Engineer: The target is a DinB-like domain-containing protein from Chloroflexota: MSKRASDPTAILARYVNGPTELEAAIVGFTEAELDTALDDESWTIRQIVHHVVDGDDIWKICVKIALGNSEATFSLQWYWDLPQTRWAESWAYAERPLEPSLALFAANRRHVEQLVQAIPGAWEREIMVEWPHQEKERVTVGWVIEMQASHVMGHVEDIQNIWQARKL

The starting minibinder has 76 residues: MIEILGGSEISEVDDSDVKASITFPVKAFGLERELRVVITDDVDVEDVEYEAEANDHFVTITVKYNGKTHILRYFF

The predicted pose of the binder on its target:
């Protein structure tokens, strides 16, 4: 396992910039273009965007719990119990306009930034996370933020690859 | 759906901070990606055990060397 030098300032900057990167990846797309996928079994660009926003929103709650109650356990068993494609169907990713999700994403990232900057020691605050099969792991707020900073950028790359493949 | 594709491999890296790199080709929701894990500890790459396992939400990568086990999770 690599040891990664902690640089909270750089990581937080990448985290906060995620909504800008996501919006840039879809700027100028028509509704039909947002409904582009590599094939019938793959997510569309629209679905990917909603997925990114919901994942961010879920993990924002983990950060806030850690900052308020370090003895709590954060569990996503309700989410792990179904595949992400089922959540995409249930939450109507294929049908909904993007604007409310994009607005939420930008607001959430600024909100987390504000909390981390206002609360001394926020980055190192710990919380117990319960993984599938009752596996528990203690993580930090900084770990959650870095994981979420990377998550959106992976999907920005996905969106770019879908568009490039379909233009040809 | 998240799948581990074949062709995972490890290679030495000649860098002061990174000693080895492991790549895991994956397919997530119809899109191919390559997950990359780095090892910063001194290691003989022939002695490194590595594997990946997927579920519907993330990939778990297990890397073992020098008597230690390292577990990483990559979310999609």
């Amino acid at each position: 396992m690599s040891k990664r030098a902690s640089d909270p300032t750089a990581i937080l900057a990448r985290y906060v910039n995620g909504p800008t990167e996501l919006e840039a990846a879809i700027v100028g797309f028509t509704e039909a273009e947002l409904d582009t996928a590599l094939d019938d079994e793959s997510w569309t660009i629209r679905q990917i965007v909603h997925h990114v926003v919901d994942g961010d929103d879920i993990w924002k709650i983990c950060v806030k719990i850690a900052l308020g109650n370090s003895e709590a356990t954060f569990s996503l068993q309700w989410y792990w119990d179904l595949p992400q494609t089922r959540w995409a169907e249930s939450w109507a990713y294929a049908e909904r306009p993007l604007e409310p999700s994009l607005a939420l994403f930008a607001a959430n990232r600024r909100h987390v930034e504000q909390l981390v900057q206002a609360i001394p020691g926020a980055w190192e605050r710990e919380i117990m996370v319960e993984w599938p099969h009752q596996e528990k792991e203690r993580v930090t707020v900084g770990w959650v933020i870095e994981m979420q900073a990377s998550h959106v950028m992976g999907h920005v790359e996905d969106i770019q690859n879908i568009w490039q493949a379909r233009k040809l | 759906m998240i799948e581990i594709l074949g062709g995972s491999e490890i290679s030495e890296v000649d860098d002061s901070d990174v000693k080895a790199s492991i790549t895991f080709p994956v397919k997530a929701f119809g899109l191919e990606r390559e997950l990359r894990v780095v090892i910063t500890d001194d290691v003989d790459v022939e002695d490194v055990e590595y594997e990946a396992e997927a579920n519907d939400h993330f990939v778990t990568i297990t890397v073992k060397y020098n008597g230690k086990t390292h577990i990483l999770r990559y979310f999609f």

Where do they meet?

Analyst: Binder F58 and F75 cover an aromatic patch that includes target W59, W80, W131 and W143. Binder R33 and R73 pair with acidic side chains, while loops reach target W43 and Q84. All structures and outcomes here are computed, and none is measured.

Engineer: The first mutant combines L31D, R33F and H57F. What do the old residues touch?

Analyst: L31 packs against target L38 and D158, R33 forms a salt bridge with D158, and H57 lies against Y79, W80 and Q84, hydrogen-bonding to nearby backbone. The mutant ranks far worse, with no reliable pose. Removing a positive charge and adding a negative one beside D158 may be responsible, but no mutation is isolated.

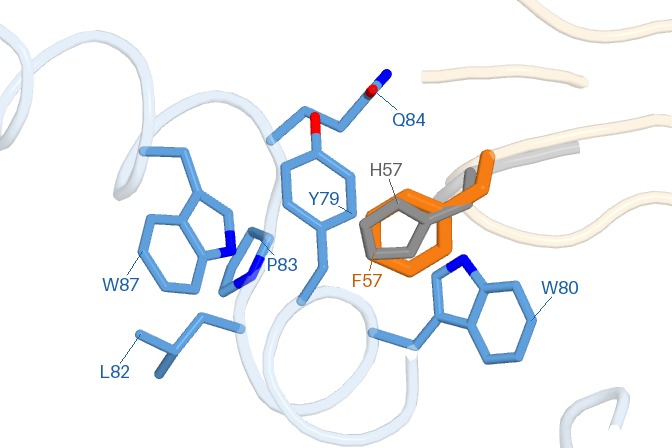
H57F near target Y79, W80 and Q84, with the old side chain gray, the new one orange and target residues blue. Throughout, dashed lines are the polar contacts of just the one model drawn; the text follows the consensus of the predictions, so the two can differ.

Engineer: What about R33K with I39V?

Analyst: R33 touches target G154 as well as D158, while I39 has no lasting contact. The ranking is about the same. Lysine gives up G154 but keeps the salt bridge, suggesting that either positive side chain serves.

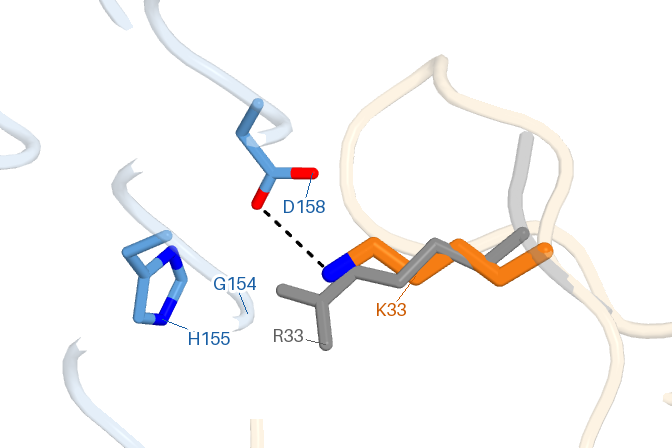
R33K beside target G154, H155 and D158.

Engineer: And E12D, in the binder's first helix?

Analyst: E12 has no stable partner on the target, and predicted binding is essentially unchanged. The shorter aspartate finds none either, though binder T40 now touches target M1. The starting design remains the incumbent.

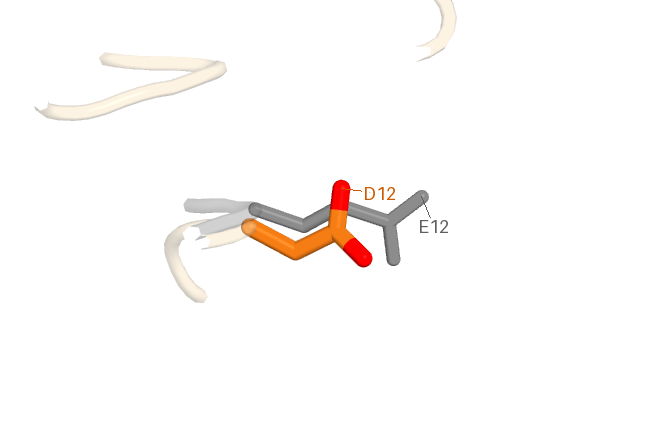
E12D, with no target residue near enough to draw.

Engineer: How does D15E fare?

Analyst: D15 sits in a loop without consistent target contact. The mutation is predicted to strengthen binding, and this mutant becomes the incumbent. Glutamate makes no consistent contact either, so the contacts leave the gain unexplained.

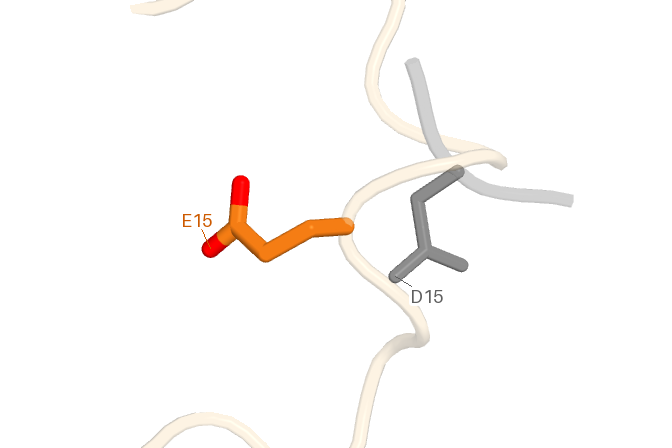
D15E, with the old binder laid onto the new pose and no target residue close enough to show.

Engineer: Suppose F29L and R33K go on top of that.

Analyst: F29 rests on target W43 and Q84 and shares a backbone hydrogen bond with W43; R33 touches G154 and pairs with D158. This ranks better, and both mutations are carried forward. L29 keeps those contacts and adds H51 and H155, while K33 holds the salt bridge. Leucine may settle more snugly, though the gain belongs to the pair.

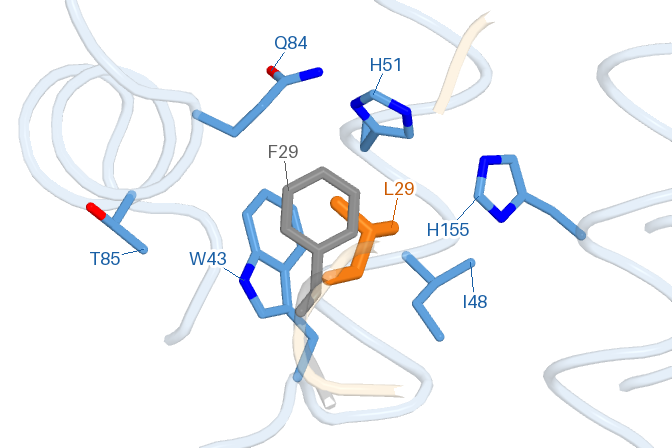
F29L among target W43, H51, Q84 and H155.

Engineer: What happens with M1V and D56Y?

Analyst: Binder M1 has no regular target contact, and D56 leans on target P83. The mutant ranks level with the incumbent. Tyrosine also leans on P83, so the ring seems to offer little extra, and contacts elsewhere are both gained and lost.

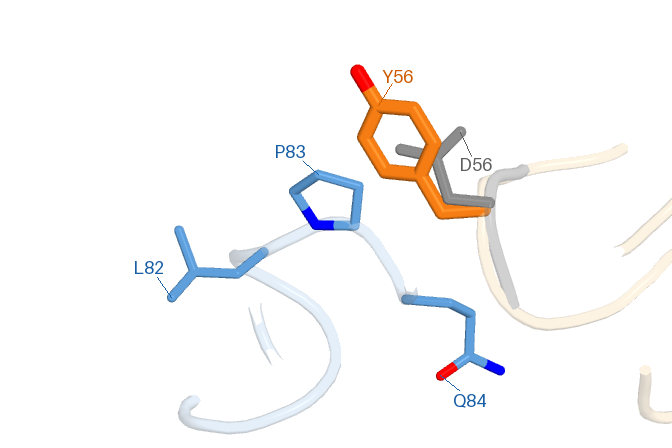
D56Y beside target L82, P83 and Q84.

Engineer: And E3T, on the first strand?

Analyst: E3 holds no steady contact in the incumbent. The ranking hardly moves. Threonine only grazes target R4, probably too lightly to matter.

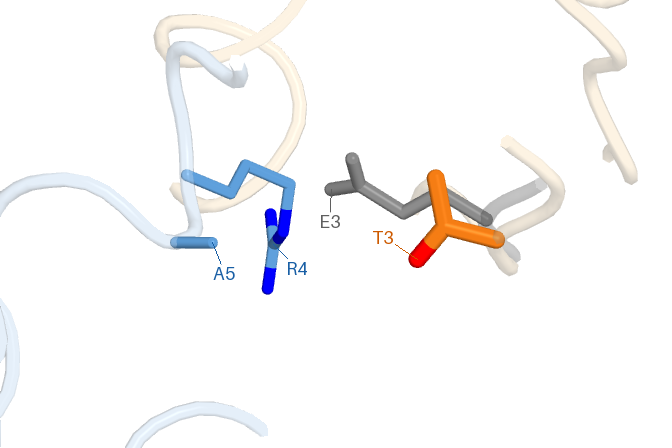
E3T near target R4 and A5.

Engineer: What does G7S do?

Analyst: G7, in a loop, just brushes target E157. Predicted binding stays about the same. Serine's hydroxyl could form a hydrogen bond, but in this mutant the contact remains glancing.

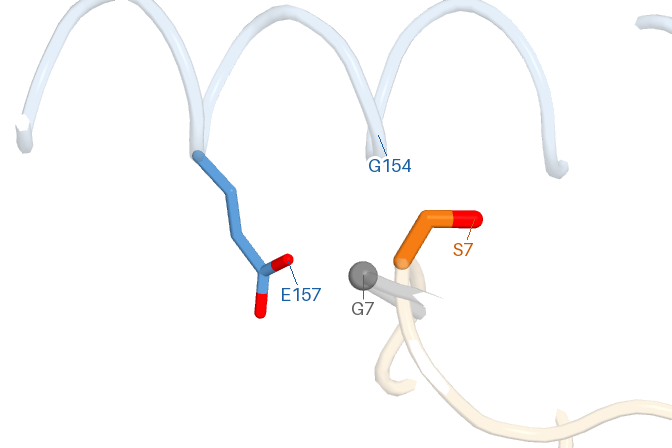
G7S near target G154 and E157.

Engineer: Take L31I together with H57Y.

Analyst: In the incumbent, L31 touches target L38, D158 and I162, while H57 bonds to the backbone of Y79 and L82. The result is roughly a tie. Isoleucine loses I162. Tyrosine preserves the packing on Y79, W80 and Q84 and bonds to the backbone of W80 and L82, so another ring apparently fills the same role.

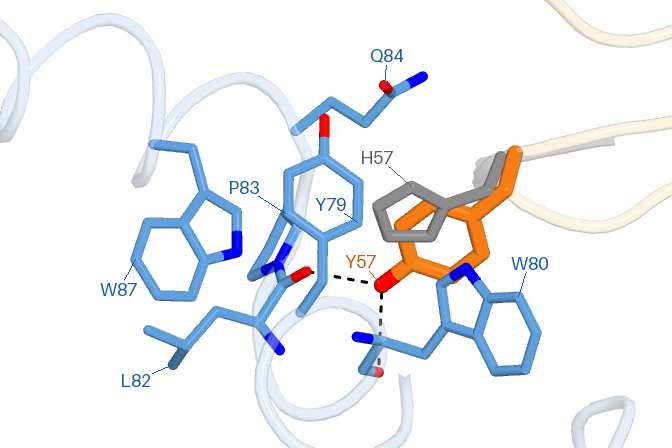
H57Y against target Y79, W80, L82 and Q84.

Engineer: How about G7S, V13G and F75L?

Analyst: G7 skims target E157, V13 has no stable contact, and F75 sits among W59, W131, W143 and M147. Together they rank about even with the incumbent. Leucine loses W143 but retains the rest, and S7 now hydrogen-bonds to E157. A smaller hydrophobic residue seems tolerated at 75, though gains elsewhere could mask a cost.

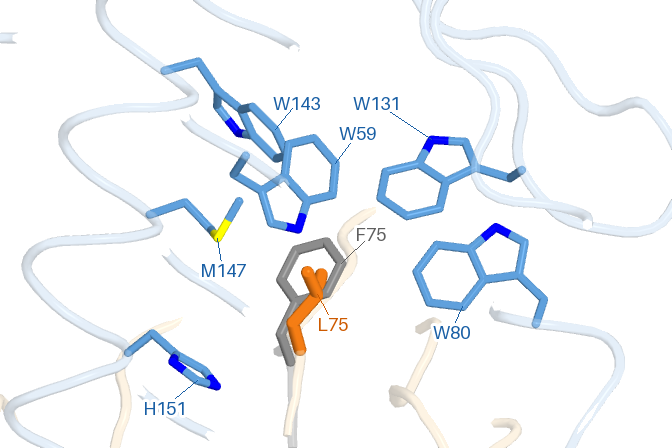
F75L amid target W59, W131, W143 and M147.

Engineer: And L31S paired with F58Y?

Analyst: L31 lies against target L38, D158 and I162, and F58 against W80, W131 and P132. No clear change in binding is predicted. Serine scarcely reaches D158, and tyrosine keeps both tryptophans but loses P132. New contacts from binder E3, L5 and E9 to target R4 may compensate.

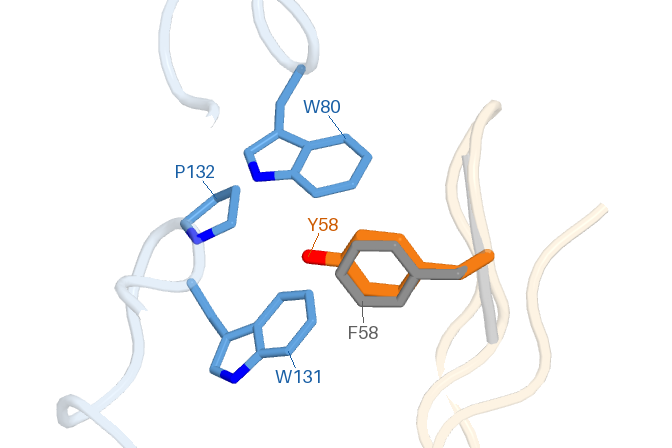
F58Y beside target W80, W131 and P132.

Engineer: What about L31R and F58M at those positions?

Analyst: They replace the same leucine by target D158 and the same ring on W80, W131 and P132. This pair is predicted to weaken binding. R31 gains a salt bridge with D158 and M58 keeps the ring's partners, but the pose shifts, and binder L29 loses H51, H155 and its backbone bond to W43. Arginine may be awkward there, or methionine a poor substitute for a flat ring.

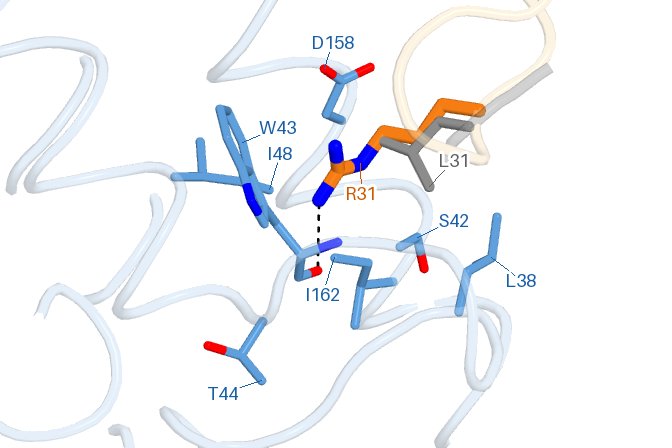
L31R near target L38, D158 and I162.

Engineer: Consider E3I, F58L and R73K.

Analyst: E3 lacks a steady partner, F58 spans target W80, W131 and P132, and R73 touches W131, hydrogen-bonds to Q134 and pairs with E137. The mutant ranks worse, so the incumbent stays. I3 finds no partner and K73 preserves arginine's contacts, but L58 holds only W80. Lost aromatic packing is a plausible cause, although the mutations come together.

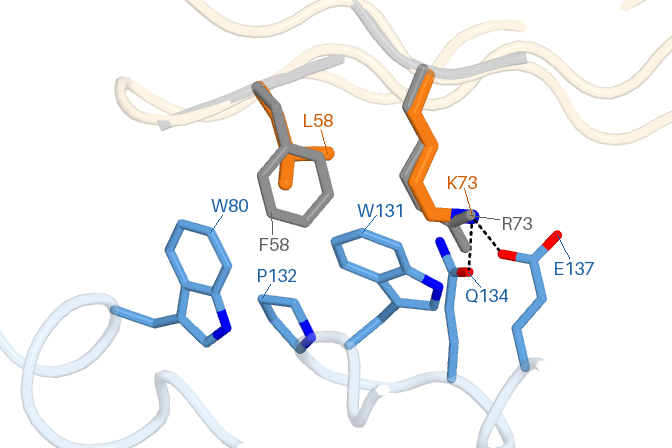
R73K and F58L near target W80, W131, P132, Q134 and E137.

Engineer: What if L29F restores the original residue, alongside L31Q?

Analyst: L29 contacts target W43, H51, Q84 and H155, and L31 contacts L38, D158 and I162. The ranking is much the same. Phenylalanine now matches leucine's contacts, which cautions against crediting leucine alone for the earlier gain. Glutamine trades I162 for hydrogen bonds to N161 and the backbone of D158.

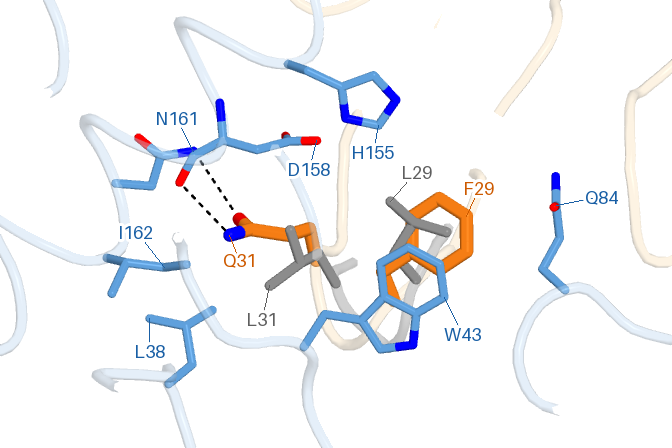
L29F and L31Q near target L38, W43, H155, D158 and N161.

Engineer: And the combination of E12D, L31Q and H57F?

Analyst: In the incumbent, E12 forms a salt bridge with target R14, L31 sits by L38, D158 and I162, and H57 bonds to the backbone of Y79 and L82. The combination is predicted to strengthen binding and becomes the incumbent. D12 only brushes K3 and R4, Q31 bonds to N161 and the D158 backbone, and F57 packs on Y79, W80 and Q84 without histidine's hydrogen bonds. Binder G7 and E9 also gain bonds to target E157 and S150. Phenylalanine may suit its aromatic neighbours, but E12D and L31Q, each neutral in an earlier mutant, could contribute here.

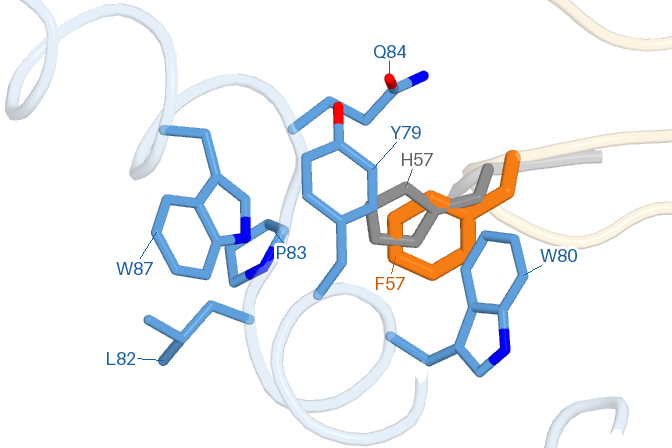
H57F against target Y79, W80 and Q84.

Engineer: What comes of I39V with V45K?

Analyst: Neither I39 nor V45 has sustained contact with the target. The mutant ranks worse and is dropped. The replacements make no such contact either, while binder R73 loses its salt bridge with target E135. An effect on the binder's own fold is possible, but the contacts do not establish a cause.

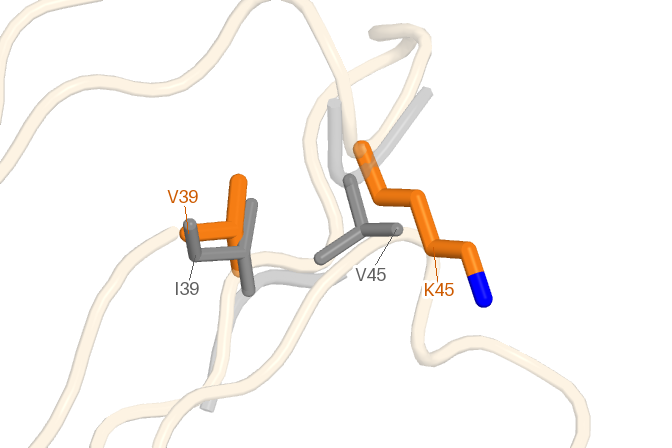
I39V and V45K, with no target residue within drawing range.

Engineer: Where does that leave the design?

Analyst: The best design carries E12D, D15E, F29L, L31Q, R33K and H57F. It ranks far better than the start, and its predicted interface is confident.

Its sequence is: MIEILGGSEISDVDESDVKASITFPVKALGQEKELRVVITDDVDVEDVEYEAEANDFFVTITVKYNGKTHILRYFF

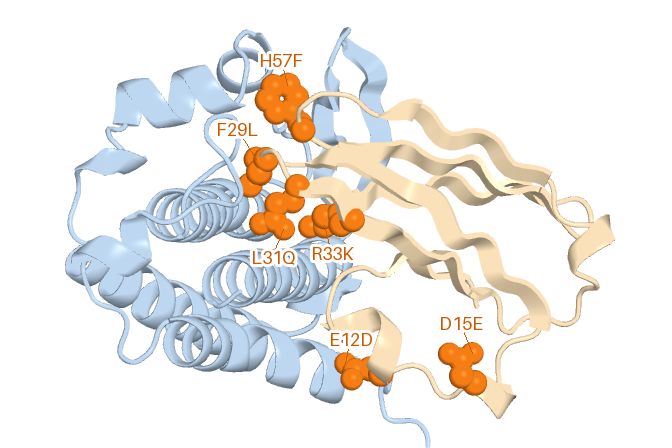
The final complex, with the target pale blue, the binder pale orange and side chains that differ from the start as orange spheres.

Engineer: So what does this target want from a binder?

Analyst: The predictions favor hydrophobic cover for its aromatic surface: a ring at binder 57 against target Y79 and W80, an aromatic at 58 across W80 and W131, and phenylalanine or perhaps leucine at 75 by W59, W131 and M147. Leucine or phenylalanine fits at 29, where the backbone bonds to target W43.

Around that core, they favor positive side chains at 33 for target D158 and at 73 for E135 and E137. Position 31 accepts several uncharged residues, with glutamine adding hydrogen bonds. Binder E3 and E9 pair with target R4, and the backbone of binder F76 bonds to target H51 and H151.

The changes to avoid, all judged from combined mutations, are a charge at 31, loss of the positive charge at 33, a non-aromatic residue at 58, and I39V with V45K. Positions away from the interface also deserve care, since they can move the ranking either way.